The target is a bacterial transcriptional regulator of the Rrf2 family. Its site combines two helical stretches with the loops beside them, and the binder is a 94-residue miniprotein.

Target sequence: MRISTKIRYGARAMLELASRYGEGPVDLKEIAGKEDISLKYLEQVIIPLRTAGLVKSIRGSKGGYSLAKPPSEICLNDVVEILDGAIQLLECLRDPKECRKADLCVTREIWKEASEAIHKIFSSVTFEEMVNRKREKEGKTPPMYQI

Starting binder: SKIKRLQDLYFAFISEATKKYANDPEFQAAYQRSFNKLNDILDYVHDNPGEGYSEELEALVNDFEDYLKDNLTKYVPEKKVDELMKEFKKIAYQ

Co-folded model of the target and the binder:
């Protein structure tokens, strides 16, 4: 199993929006610059998140994007499922020969257990918790030019 | 970064068509599929930092190029596909 580039940048964009929740709309150009990715790429990734009601756009000269609901109400798995659908079995999807015995094979049962464990972890982490973890890490690593 | 450069090339190539054909369902399906093939390449590049050329990367890049020529030249001139792929390969294989 791998985390796609689309999920990676989508989750990082969601984390940025969550960290600034309640501080007004965020310009996607600012997020794309911070993440060193194409603005057009980020715009494409944001569309399904907005359609699913996780992100809202705000019109006007001071417009931008914000979370449509509190970070405490959005888990990482919500983003993963919207961007790539259900979490896929690791080896069964990448090697069809291994998948041909999946209904009768003990290894299929282990892949299913691994997938369920991943789903549980992603469902247990909210964007509020991710913001807290981010801020804790920033507090432990002093800026190089703070003086 | 290599990823941002590849992204920028793709969107410079496709952006005019995304505006012109915004309401064309056949275009939107082809666009979605080409975007997914770009992501396959970006995933490989992310997982193999500093590798440059490999036969696996070339297979993904050739699949992407073949898809663009087969399905997007109805909307974007083949010359633009050729121009994209020339620069895309230079960056991807670095």

One side of the site runs from target R2 to Y9, the other from D36 to Q44. All structures and outcomes here come from computation, not experiment. Each mutant is made from the template, meaning the best design so far.

## S1->I and F11->Y

Q: Binder S1 hydrogen-bonds to target D36, and F11, in helix 1, rests against target K40 and Y41. Are S1->I and F11->Y together predicted to strengthen or weaken binding?

A: They are predicted to weaken it greatly, so the template stays. No reliable bound arrangement emerges. Isoleucine lacks serine's hydroxyl and tyrosine adds one to a packing ring, so either could be responsible.

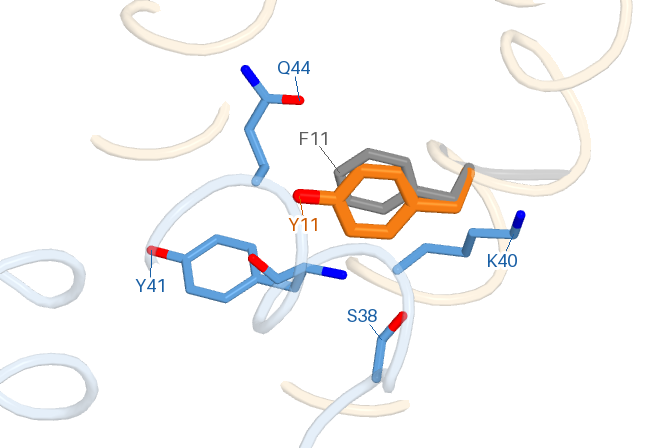
F11->Y overlaid on the template's pose near target S38, K40, Y41 and Q44, with the old side chain gray, the new one orange and target residues blue. Only one of the repeated predictions is pictured each time, with dashes for its possible hydrogen bonds; the text follows the consensus of the predictions, so the two can differ.

## Y31->F and N36->D

Q: In binder helix 2, Y31 touches and hydrogen-bonds to target Q44, while N36 grazes target K6. How would you characterise the effect of Y31->F with N36->D?

A: Favourable: predicted binding improves, and both mutations enter the template. F31 still meets Q44, binder D36 stays marginal, and binder N39 gains contact with K6. The hydrogen bond to Q44 appears dispensable, though neither mutation can be credited alone.

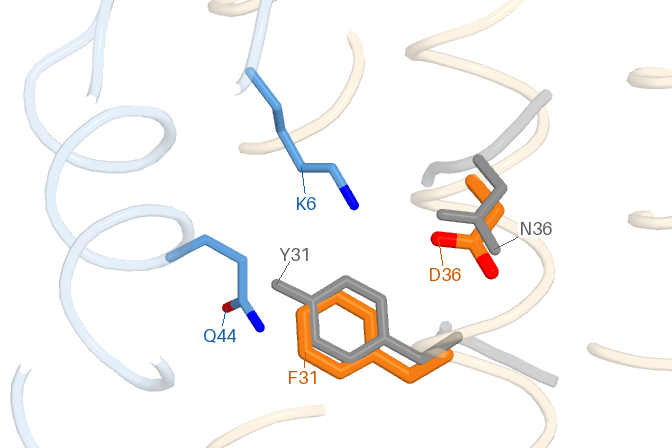
Y31->F and N36->D beside target K6 and Q44.

## N39->M

Q: Binder N39, in helix 2, lies against target K6 and Y41 and hydrogen-bonds to the latter. Would N39->M hurt the binder's grip?

A: Yes, predicted binding falls sharply, and N39 is kept. The mutant cannot be placed on the target with confidence. This spot probably needs a compact polar partner for Y41.

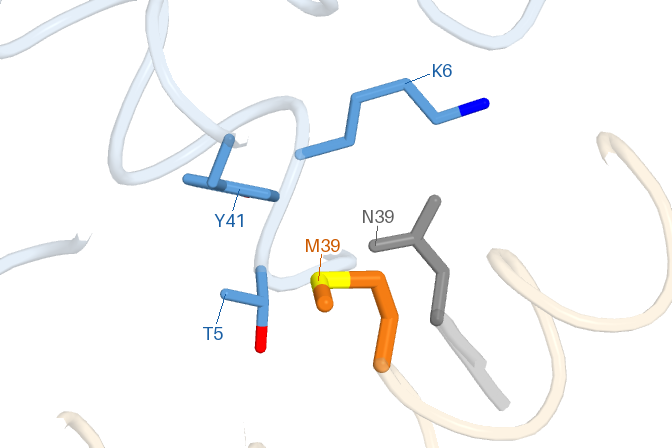
N39->M near target T5, K6 and Y41.

## Q7->M

Q: Binder Q7, in helix 1, touches target S38 and Y41 and hydrogen-bonds to the S38 backbone. Does Q7->M reduce the binder's hold?

A: No, the modelled hold becomes firmer, and this is the new template. M7 gives up the hydrogen bond but reaches target Y9 and I37 as well as S38 and Y41. A long, flexible, nonpolar side chain seems to suit this largely hydrophobic patch.

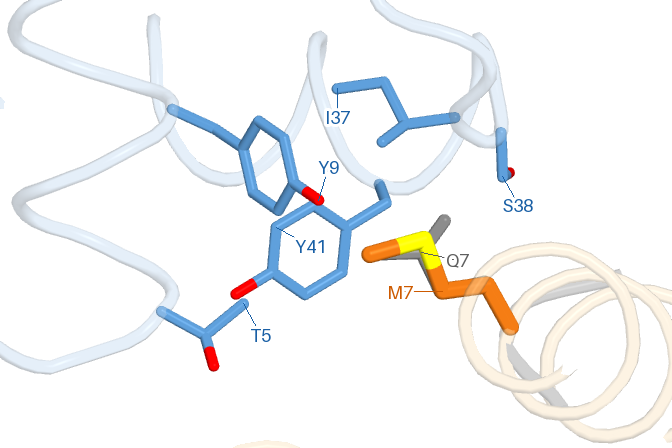
Q7->M among target T5, Y9, I37, S38 and Y41.

## L42->K

Q: Binder L42, in helix 2, nestles against target T5 and Y41. Is binding impaired by L42->K?

A: Yes, it is predicted to be severely impaired, so L42 stays. No trustworthy complex results. A likely cause is the cost of burying a charge where leucine offers a nonpolar surface.

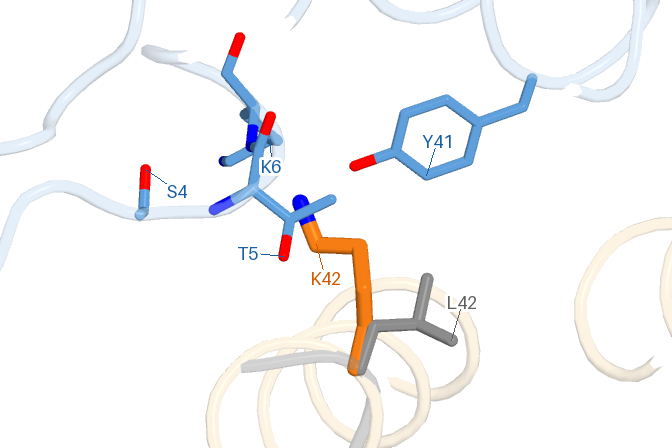
L42->K overlaid on the template's pose, with target S4, T5, K6 and Y41.

## D47->E

Q: Binder D47, in helix 2, forms a salt bridge with target R2. Would D47->E make the binder bind any differently from the template?

A: No, predicted binding is essentially the same, and the template keeps D47. E47 only brushes R2, which suggests that this salt bridge contributes little.

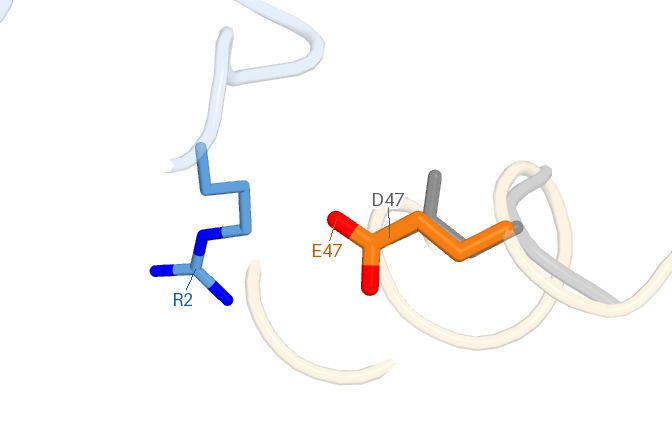
D47->E beside target R2.

## A22->P

Q: Binder A22 sits in a loop with no lasting target contact. Is A22->P predicted to strengthen or weaken binding?

A: It is predicted to strengthen it, and is carried forward. P22 also stays clear of the target. Elsewhere, binder H46 gains contact with target T5 and moves its hydrogen bond from target R8 to Y9, while binder D43 adds a backbone hydrogen bond to T5. Proline may stiffen the loop and so adjust how helix 2 sits.

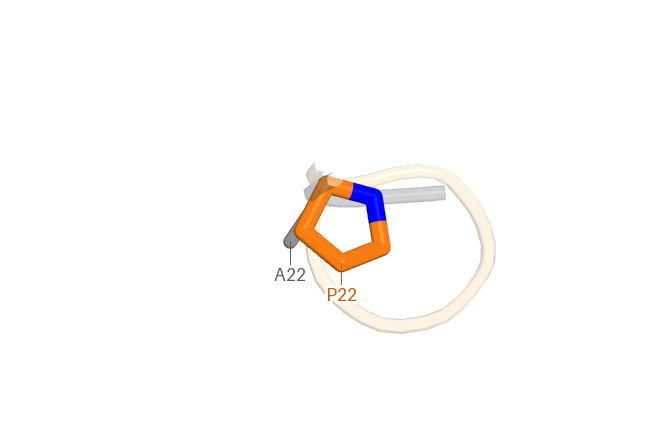
A22->P, with no target residue near enough to draw.

## S15->D and D70->K

Q: Binder S15, in helix 1, only skims target K40, and D70, in helix 3, has no regular target partner. What is the effect of S15->D with D70->K?

A: Favourable: computed binding improves, and both join the template. D15 forms a salt bridge with K40, while K70 remains off the interface. The new charge pair is a plausible explanation, but neither mutation is tested alone.

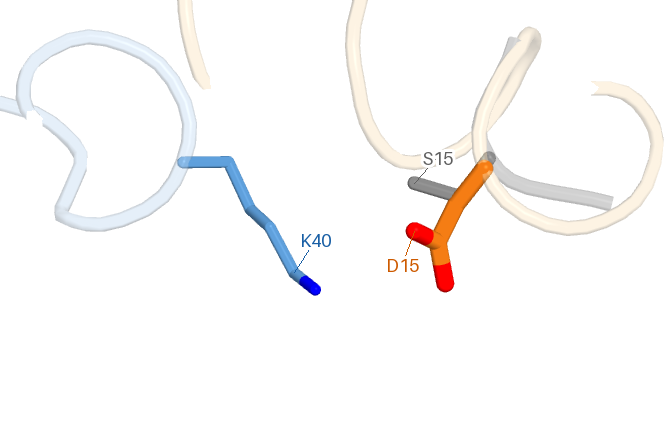
S15->D beside target K40.

## D8->E and L42->Y

Q: Binder D8, in helix 1, grazes target S38, and L42 rests on target T5 and Y41. Would D8->E with L42->Y hurt the grip?

A: Yes, the predicted grip is far weaker, and both are dropped. E8 has no persistent contact, Y42 still meets T5 and Y41, and binder K4 gains a salt bridge with target D36. These contacts do not explain the loss, although tyrosine may be too bulky here.

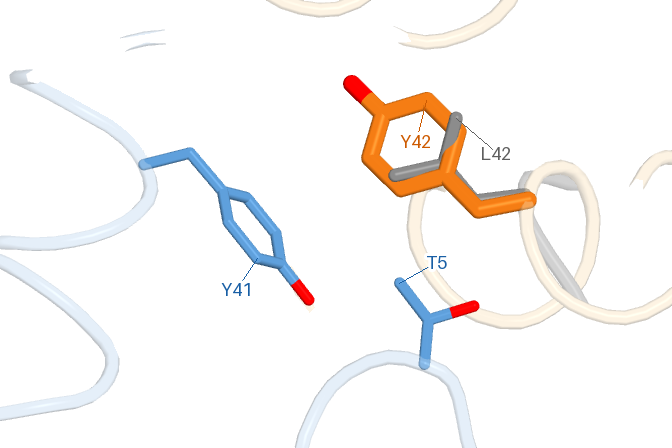
L42->Y beside target T5 and Y41.

## M7->L

Q: Binder M7 lies against target Y9, I37, S38 and Y41. Does M7->L reduce how well the binder holds on?

A: Yes, the expected hold is greatly reduced, so M7 remains. L7 keeps the other partners but misses Y9. Binder H46 also loses target T5 and Y9, and both it and D47 bond to target R8. Being nonpolar is apparently not enough: branched leucine may lack methionine's reach.

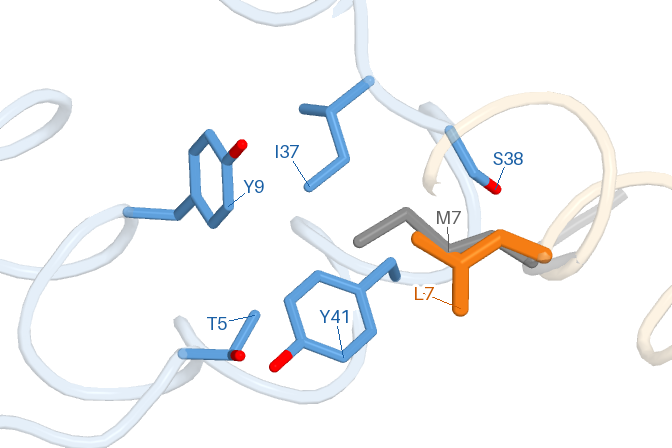
M7->L among target T5, Y9, I37, S38 and Y41.

## D43->E and H46->F

Q: In binder helix 2, D43 touches target S4 and hydrogen-bonds to T5. Binder H46 contacts target T5, R8 and Y9, hydrogen-bonding to Y9. Is binding impaired by D43->E with H46->F?

A: Yes, it is impaired in the prediction, and neither is kept. E43 gains a salt bridge with target R2 but loses the hydrogen bond to the T5 side chain, and F46 touches only R8. Contacts around target K6 also shift, including a new salt bridge from binder D36. The lost hydrogen bonds may outweigh the added charge pairs.

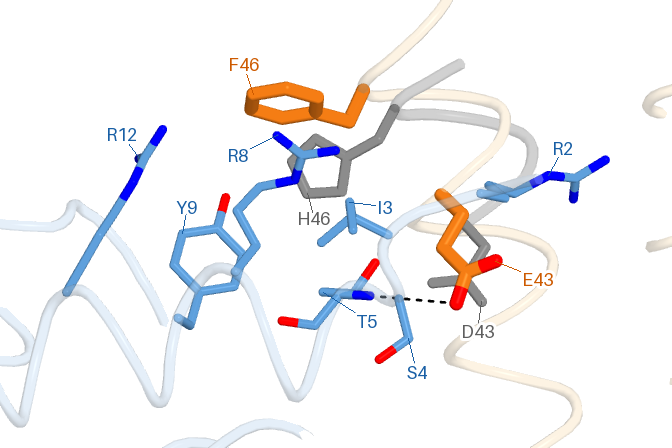
D43->E and H46->F near target R2, S4, T5, R8 and Y9.

## F31->M and F35->N

Q: In binder helix 2, F31 leans on target Q44, and F35 on Y41 and Q44. Would F31->M with F35->N change binding?

A: Yes, the mutant is predicted to bind far more weakly, and the template stands. M31 loses steady contact, while N35 hydrogen-bonds to Q44 but leaves Y41. That bond probably cannot replace the broad surfaces of the rings.

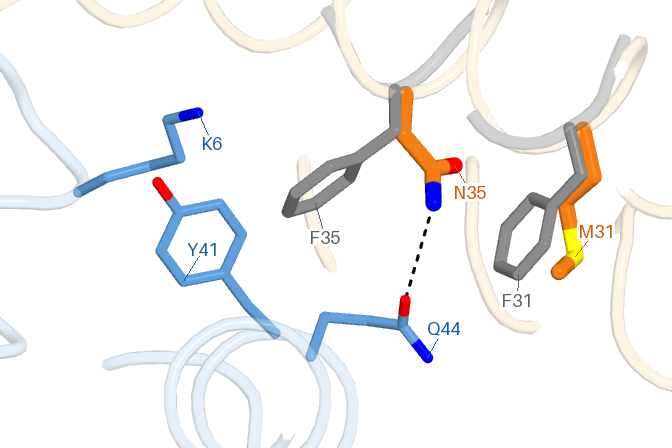
F31->M and F35->N near target K6, Y41 and Q44.

## L42->N

Q: Binder L42 sits against target T5 and Y41. Is L42->N predicted to strengthen or weaken binding?

A: It is predicted to weaken it greatly, so leucine stays. N42 keeps T5 but loses Y41, and nearby binder D43 and H46 shed some contacts. Asparagine is close to leucine in size but polar. Together with the lysine and tyrosine mutants, this suggests a need for a medium-sized nonpolar side chain.

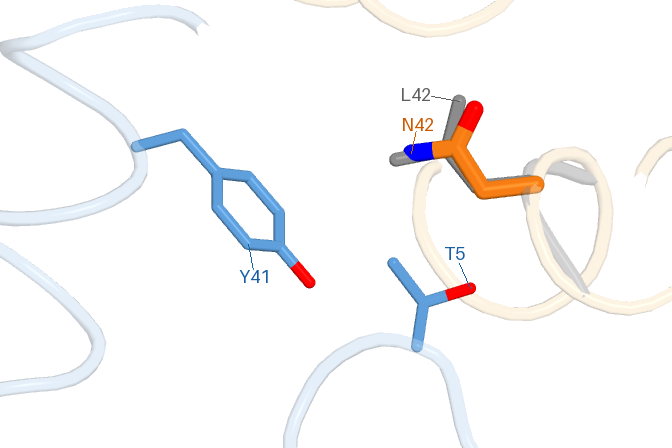
L42->N beside target T5 and Y41.

## K4->T and D47->E

Q: Binder K4, in helix 1, lies along target D36 and I37, and D47 pairs with target R2. How would you characterise K4->T with D47->E?

A: Unfavourable: predicted binding suffers, and neither is adopted. T4 touches I37 and hydrogen-bonds to the target D36 backbone, while E47 meets R2 without a salt bridge. Binder S1 and D43 lose hydrogen bonding, and M7 loses I37. Since D47->E alone is neutral on an earlier template, the shorter T4 is the likelier cause.

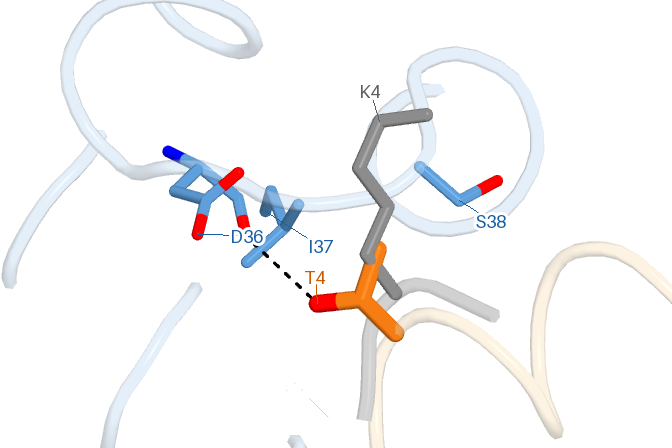
K4->T near target D36, I37 and S38.

## M7->Q and E16->D

Q: In binder helix 1, M7 spans target Y9, I37, S38 and Y41, while E16 has no stable target contact. Would M7->Q with E16->D hurt the grip?

A: Yes, it is expected to weaken binding, and the template is unchanged. Q7 regains its hydrogen bond to the S38 backbone but misses Y9, and D16 stays off the interface. Binder F11 loses target Q44, and binder K19 approaches the like-charged target K40. This fits the earlier preference for methionine, though E16->D may contribute.

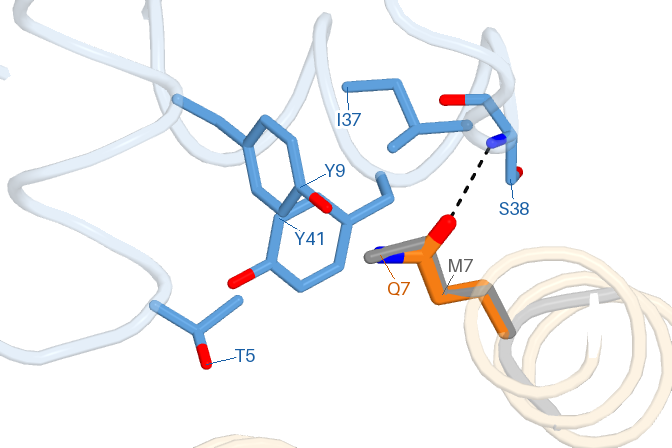
M7->Q among target T5, Y9, I37, S38 and Y41.

## F35->G

Q: Binder F35 presses against target Y41 and Q44. Would F35->G make the binder bind any differently from the template?

A: Yes, far more weakly according to the prediction, so F35 is retained. G35 makes no lasting contact, and binder D43 and H46 lose interactions around target T5 and Y9. Removing the ring probably leaves a gap, and glycine may also loosen the helix.

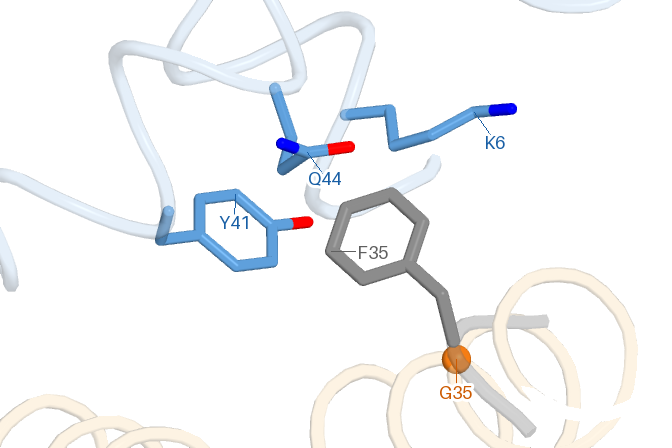
F35->G near target K6, Y41 and Q44.

## The resulting design

The best design carries Q7->M, S15->D, A22->P, Y31->F, N36->D and D70->K. It is predicted to bind far better than the starting binder, with a confidently modelled interface.

Final binder: SKIKRLMDLYFAFIDEATKKYPNDPEFQAAFQRSFDKLNDILDYVHDNPGEGYSEELEALVNDFEDYLKKNLTKYVPEKKVDELMKEFKKIAYQ

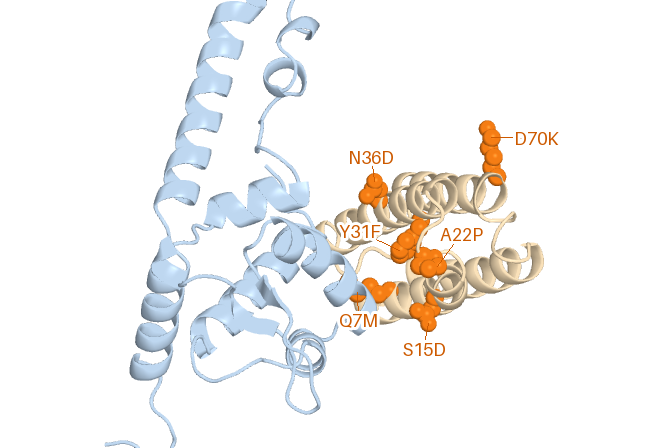
The whole final complex, with the target pale blue, the binder pale orange and side chains that differ from the start as orange spheres.

The predictions favour a nonpolar cluster around target Y41: flexible methionine at binder position 7, which also reaches target Y9, leucine at 42, and phenylalanine at 35. Binder F11 and F31 extend this surface, though they are only changed alongside other positions.

Around the cluster, the favoured design places binder N39, D43 and H46 to hydrogen-bond with target Y41, T5 and Y9 respectively. An acid at binder position 15 may help by pairing with target K40, and proline is favoured in the loop at 22. The salt bridge from position 47 appears less important.

The predictions argue against charged, polar or probably bulky residues at 42, leucine or glutamine at 7, methionine at 39, and losing the ring at 35. Added hydrogen bonds or salt bridges do not appear to make up for lost packing against the target's tyrosines.